# Shaping a minibinder against BsaA

The target is the glutathione peroxidase homolog BsaA from Staphylococcus epidermidis.

Target sequence: MSIYDIAVENYDGSTYLLKRYKGKVLIIVNTATNCTLNDQFNKLEMLYKKYHKYGLEILSFPCNDFNNQEPGLIKDIYRVYKYKFGITFPIHAKINVNGEHEHPLYTLLKCKQPGLFGSQIKWNFTKFVVDQQGNIVKRFLPCDNPNQMEKLIRQLLK

Starting binder: QTGTANLLEASGDQALFKFRRPGAEEEEPLALETKGMTLEEVEEKLREKGLRLSFASEEDKEKFKEVLSQ

Modelled complex:
């Protein structure tokens, strides 16, 4: 199964296939506003602003799976992303990333990049990088050095 | 009283653990920079925080030792 065959839901309820991002480098990230790692929002936005014009997309998926750190309705969550954190990259409907109700996107991501210590998503701000052909090329820990991810992004973009 | 830190994941430079404070309802993440450390050094760092390192299996323990040695 190609990542481009997977449908996702925007914050507003509209759905689309990831194939619209053919030819782009993607960062796919599960996010939470109430997490102590939420400084990652600033780092992701800086990457987006720097590389979006060169073909980077960042797809954020609000997720309440870890310590209930993304509670509430998506409309309220969207406001926090936009107005508290200043996020300009795409924000999607809240999903599960593990377990019985995990989103098919995360089933694929985990299958292709399972990590060393089991495939489950381990915490908020886990990142997957997808190349311009839809290959899921790397999984990054929430705490991984952002320079390593940026280096890979530069390498994939030209 | 000594708590337990469970390994969640590791890369060449970082390890992610989860732990629960005594009496707490929720688990918390803990990240350590592990570049150049042995397993014993990681265990000592966790002991300084009142935590004992735990692994889901001996296989995970051996994998972690390999990751640290890279």
């Amino acid at each position: 199964m190609s990542i481009y065959d997977i449908a996702v839901e925007n914050y507003d309820g509209s759905t689309y296939l990831l194939k619209r991002y053919k030819g782009k480098v993607l960062i796919i990230v599960n996010t939470a506003t109430n997490c102590t790692l939420n400084d990652q929002f600033n780092k992701l936005e800086m990457l987006y602003k720097k590389y979006h014009k060169y073909g980077l997309e960042i797809l954020s998926f609000p997720c309440n799976d870890f310590n209930n750190q993304e509670p509430g309705l998506i409309k309220d969550i969207y406001r926090v992303y936009k107005y508290k954190f200043g996020i300009t990259f795409p924000i999607h409907a809240k999903i599960n990333v593990n377990g019985e109700h995990e989103h098919p996107l995360y089933t694929l991501l985990k299958c292709k990049q399972p990590g060393l210590f089991g495939s489950q998503i381990k915490w908020n701000f886990t990142k997957f990088v997808v190349d311009q052909q839809g290959n899921i090329v790397k999984r990054f820990l929430p705490c991984d050095n952002p320079n390593q991810m940026e280096k890979l992004i530069r390498q994939l973009l030209k | 009283q000594t708590g337990t830190a469970n390994l969640l994941e590791a890369s060449g430079d970082q390890a992610l653990f989860k732990f629960r404070r005594p009496g707490a309802e929720e688990e918390e993440p803990l990240a350590l920079e592990t570049k150049g450390m042995t397993l014993e050094e990681v265990e000592e760092k966790l002991r300084e925080k009142g935590l004992r390192l735990s692994f889901a299996s001996e296989e995970d323990k051996e994998k972690f030792k390999e990751v640290l040695s890279q």

All structures and changes in binding described here are computed predictions, and none has been checked by experiment.

## The first strand and its neighbours

The first variant changes the binder's leucine 8 to tryptophan, and the predicted effect is negative. This first-strand residue keeps its backbone hydrogen bond to the target's Lys122, and the larger ring also reaches Trp123. Although a few contacts form elsewhere, the binder's Glu9 loses its salt bridge to Lys122, and its Phe64 leaves the target's Phe117. Those losses may outweigh the additions. The starting design remains the template, the best design so far on which each variant is built.

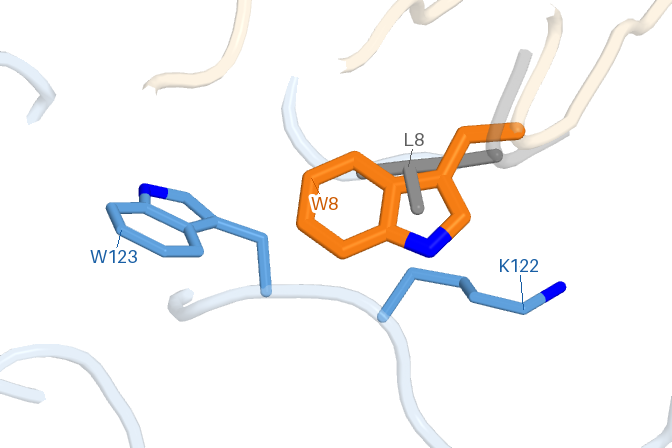
Leucine 8 to tryptophan beside the target's Lys122 and Trp123, with the old side chain gray, the new one orange and target residues blue. Only one of the repeated predictions is pictured each time, with dashes for its possible hydrogen bonds; the discussion ignores those that don't recur across predictions.

Combining alanine 10 to proline, serine 11 to tyrosine and valine 67 to methionine gives a large predicted loss. In the template, Ala10 rests against the target's Phe117, Ser11 hydrogen bonds to its Asp144, and Val67 grazes its Leu116. The variant cannot be placed reliably on the target. Proline may distort the strand, or tyrosine may not fit where serine did, but the effects cannot be separated.

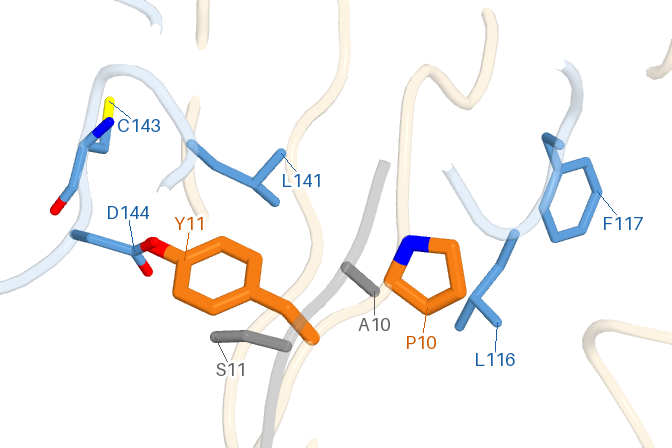
Serine 11 to tyrosine and alanine 10 to proline, near the target's Phe117, Leu141 and Asp144.

Mutating glutamate 9 to tryptophan comes out behind in the prediction. Glutamate hydrogen bonds to the target's backbone at Leu116 and Phe117 and pairs with the charge of Lys122. Tryptophan gives up these interactions, reaching the target's Arg139 and the backbone of Gly118 as the binder shifts position. The site appears to suit a flexible acid better than a bulky neutral ring.

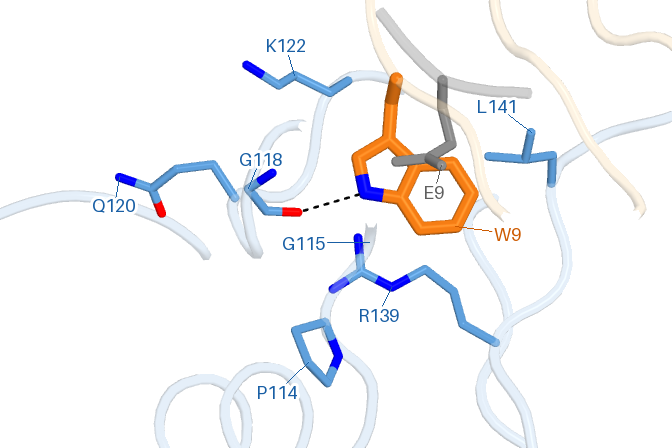
Glutamate 9 to tryptophan among the target's Gly115, Gly118, Lys122, Arg139 and Leu141.

A variant with leucine 8 to valine, serine 11 to phenylalanine and proline 29 to phenylalanine is far inferior by the score. The original residues meet the target's Lys122, Asp144 and Trp123, respectively, and no dependable arrangement emerges for their replacements. Phenylalanine cannot make serine's hydrogen bond, which is one possible cause among the three changes.

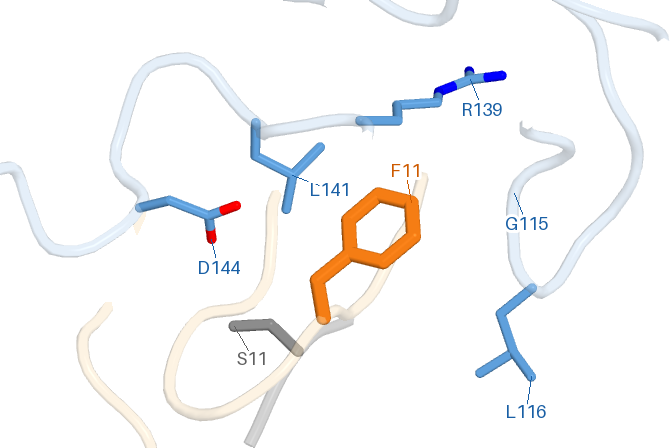
Serine 11 to phenylalanine, with the target's Arg139, Leu141 and Asp144.

## The loop at the target's Asn67 and the binder's strands

Changing glutamate 27 to proline brings a slight predicted gain. This binder loop residue keeps its backbone hydrogen bond to the target's Asn67 and now also nestles against that residue. Proline restricts the backbone, so it may steady the loop while its ring adds contact. Pro27 joins the template.

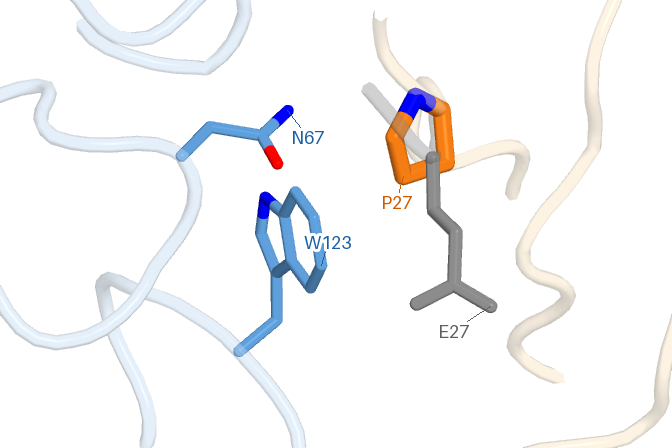
Glutamate 27 to proline, with the target's Asn67 and Trp123.

Together, leucine 7 to threonine, glutamate 9 to phenylalanine and alanine 10 to arginine are predicted to be very harmful. All three template residues lie by the target's Phe117, and the variant has no trustworthy placement. Shrinking a hydrophobic side chain, removing an acid and adding a long positive one probably spoil the match to this largely nonpolar loop and the nearby Lys122.

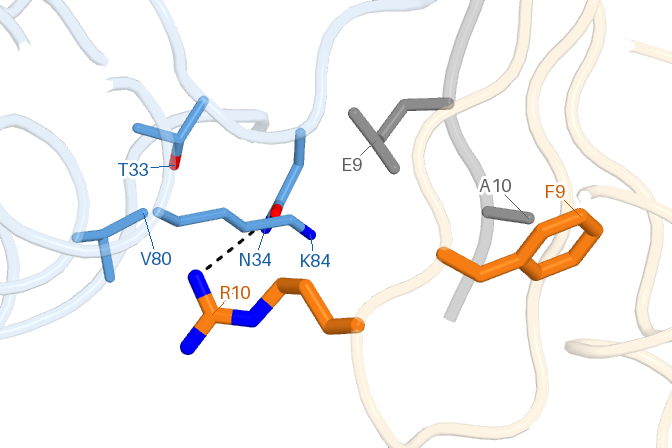
Glutamate 9 to phenylalanine and alanine 10 to arginine, with the old binder overlaid on the new pose near the target's Thr33, Asn34, Val80 and Lys84.

On its own, glutamate 26 to asparagine is predicted to be harmless, with no clear benefit. Either side chain lies against the target's Asn67, suggesting that this contact needs no negative charge. The template keeps Glu26.

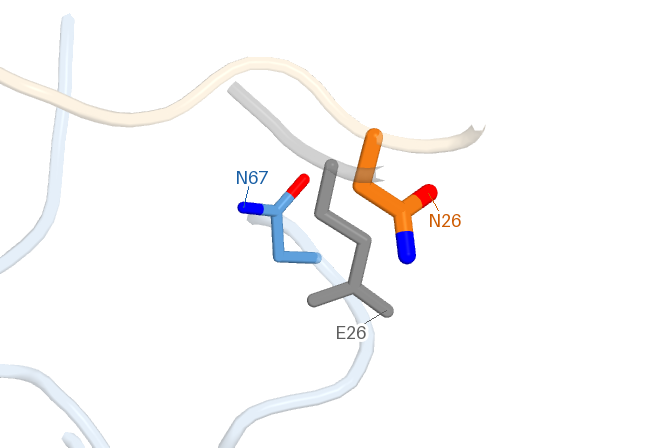
Glutamate 26 to asparagine beside the target's Asn67.

With lysine 18 to threonine, proline 27 to glutamine and proline 29 to methionine, the design is inferior by the score. Binder position 18 still only brushes the target's Trp123, and Met29 meets its Leu37 and Trp123 as proline does. Gln27 retains the backbone hydrogen bond to the target's Asn67 but loses the close packing. Farther away, the binder's Ser11 loses its bond to Asp144 and its Glu9 no longer leans on Leu116. Removing two prolines may loosen the binder, though no single mutation can be blamed.

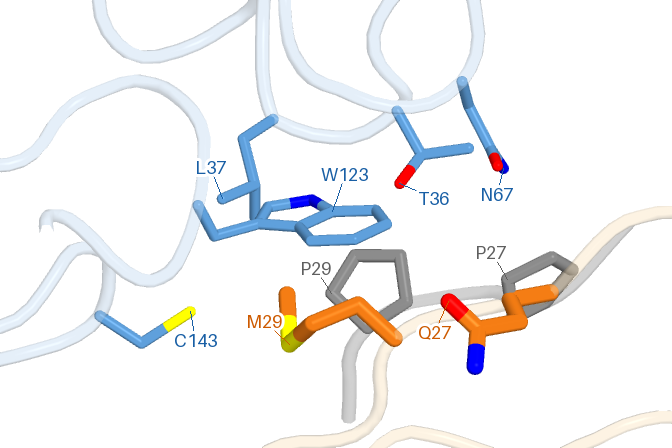
Proline 29 to methionine and proline 27 to glutamine, near the target's Leu37, Asn67 and Trp123.

The next variant carries asparagine 6 to glutamine, glutamate 26 to asparagine and glutamate 41 to aspartate, and comes out slightly ahead in the prediction. Binder positions 6 and 41 make no lasting contact with the target, and position 26 stays against Asn67. The binder's Ala10 settles more closely on the target's Phe117, but contacts at the mutated sites do not explain the gain. All three mutations enter the template.

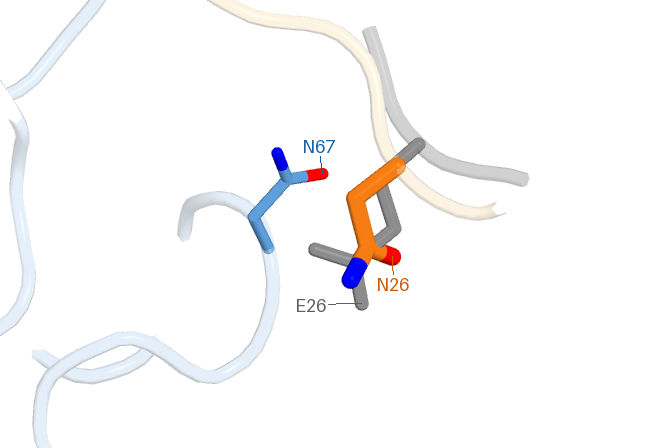
Glutamate 26 to asparagine, shown with the target's Asn67.

Lengthening asparagine 26 to glutamine leaves the prediction essentially unchanged. The contact with the target's Asn67 persists, so this position seems tolerant of different polar side chains. The binder's Gln14 gains hydrogen bonds to the target's backbone at Cys143 and Asp144, a reminder that added contacts need not improve a design. The template retains Asn26.

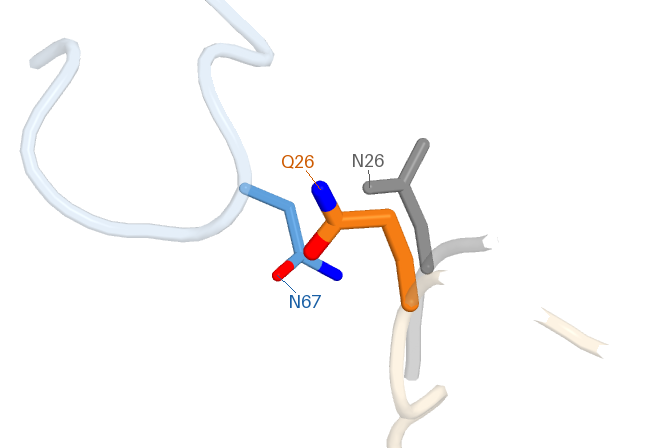
Asparagine 26 to glutamine next to the target's Asn67.

## Around the target's Phe117 and Cys143

For leucine 7 to aspartate, glutamate 9 to leucine and lysine 63 to leucine, the predicted effect is strongly negative. In the template, all three residues touch the target's Phe117, and Glu9 and Lys63 hydrogen bond to the backbone of its loop. The variant's position on the target is uncertain. Plausibly, aspartate puts a charge against an aromatic ring, while the leucines remove useful polar groups.

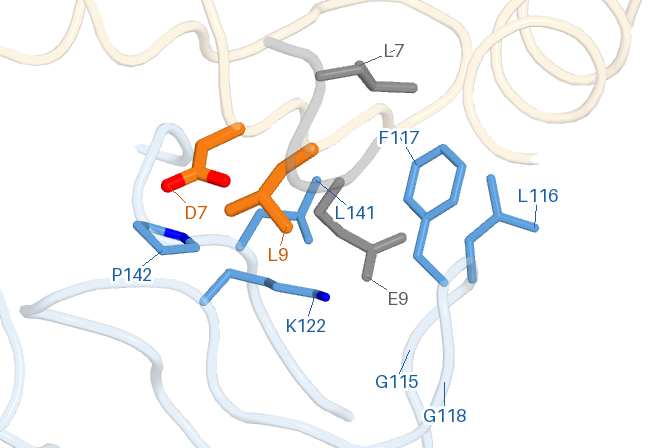
Glutamate 9 to leucine and leucine 7 to aspartate, with the target's Leu116, Phe117, Lys122 and Leu141.

Introducing threonine 4 to glutamate, leucine 7 to phenylalanine and glutamine 14 to asparagine is predicted to be helpful. Binder position 4 has no stable contact before or after. Phe7 takes over leucine's contact with the target's Phe117, pairing two aromatic rings. Where Gln14 only skimmed the surface, the shorter Asn14 sits against the target's Cys143 and hydrogen bonds to Asp144. Either change could underlie the gain. The binder's Glu9 also packs closer to Lys122 but loses its hydrogen bond to Leu116, and its Leu8 loses the backbone bond to Lys122. This variant becomes the template.

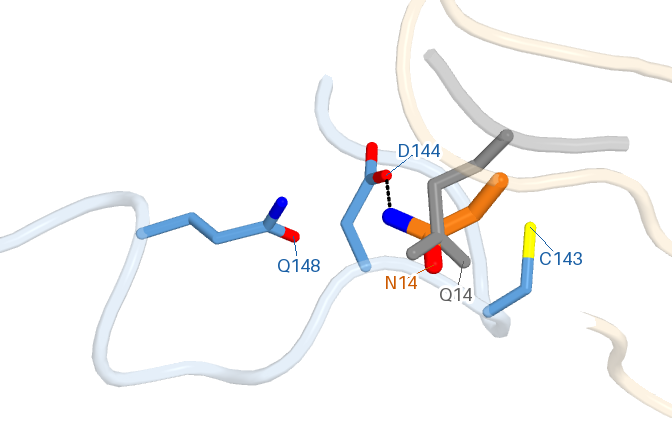
Glutamine 14 to asparagine, with the target's Cys143, Asp144 and Gln148.

The combination of leucine 16 to isoleucine, lysine 63 to tyrosine and valine 67 to isoleucine falls far behind in the prediction. The template's Leu16 covers the target's Pro142 and Cys143, Lys63 bonds to the target's Leu116 backbone, and Val67 lies at the fringe of that same loop. No reliable complex is found for the variant. Losing lysine's amino group or altering the branching at position 16 could be responsible.

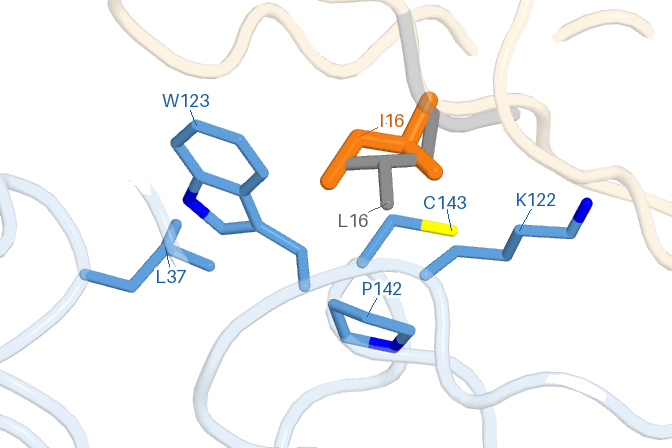
Leucine 16 to isoleucine, near the target's Trp123, Pro142 and Cys143.

Changing glutamate 9 to phenylalanine, aspartate 60 to phenylalanine and lysine 63 to tryptophan produces a large predicted loss. In the template, Glu9 and Lys63 both contact the target's Phe117, with Asp60 just within reach. The new contacts are too uncertain to interpret, but three large rings may crowd this loop, and the lysine that bonded to its backbone is gone.

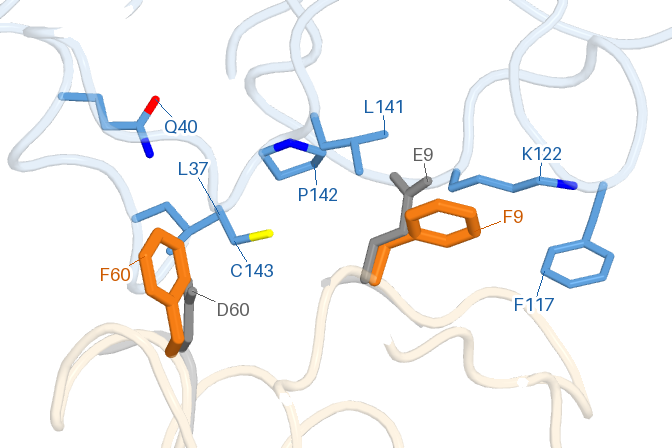
Glutamate 9 to phenylalanine and aspartate 60 to phenylalanine, with the old binder overlaid on the new pose near the target's Phe117, Lys122 and Leu141.

## The interface as a whole

The best design carries Glu4, Gln6, Phe7, Asn14, Asn26, Pro27 and Asp41. It is far superior to the starting binder by the score, and its interface is predicted with confidence.

Final binder: QTGEAQFLEASGDNALFKFRRPGAENPEPLALETKGMTLEDVEEKLREKGLRLSFASEEDKEKFKEVLSQ

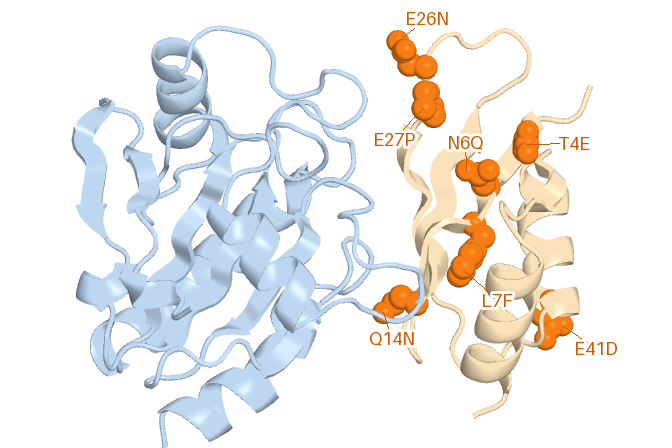
The final complex, with the target pale blue, the binder pale orange and side chains that differ from the start as orange spheres.

The predictions favor a binder that surrounds the target's Phe117 with a hydrophobic residue at position 7, glutamate at 9, a small alanine at 10 and lysine at 63, which also bonds to the target's Leu116 backbone. Binder residues Leu8 and Glu9 meet the target's Lys122. Along the target's loop from Leu141 to Asp144, the favored design offers short hydrogen-bonding side chains, Ser11 and Asn14, to Asp144, and nonpolar ones, Leu16 and Ala31, to Cys143. Proline at binder position 27 is slightly preferred against the target's Asn67, Pro29 covers its Leu37 and Trp123, and position 26 accepts several polar residues.

The predictions argue most directly against tryptophan at binder positions 8 and 9, each tested alone. Every variant that replaces Glu9 or Lys63, or puts an aromatic ring at position 11, also comes out behind, although the evidence for positions 11 and 63 comes only from combined mutations. The same caution applies to avoiding polar residues at position 7 and proline or arginine at position 10.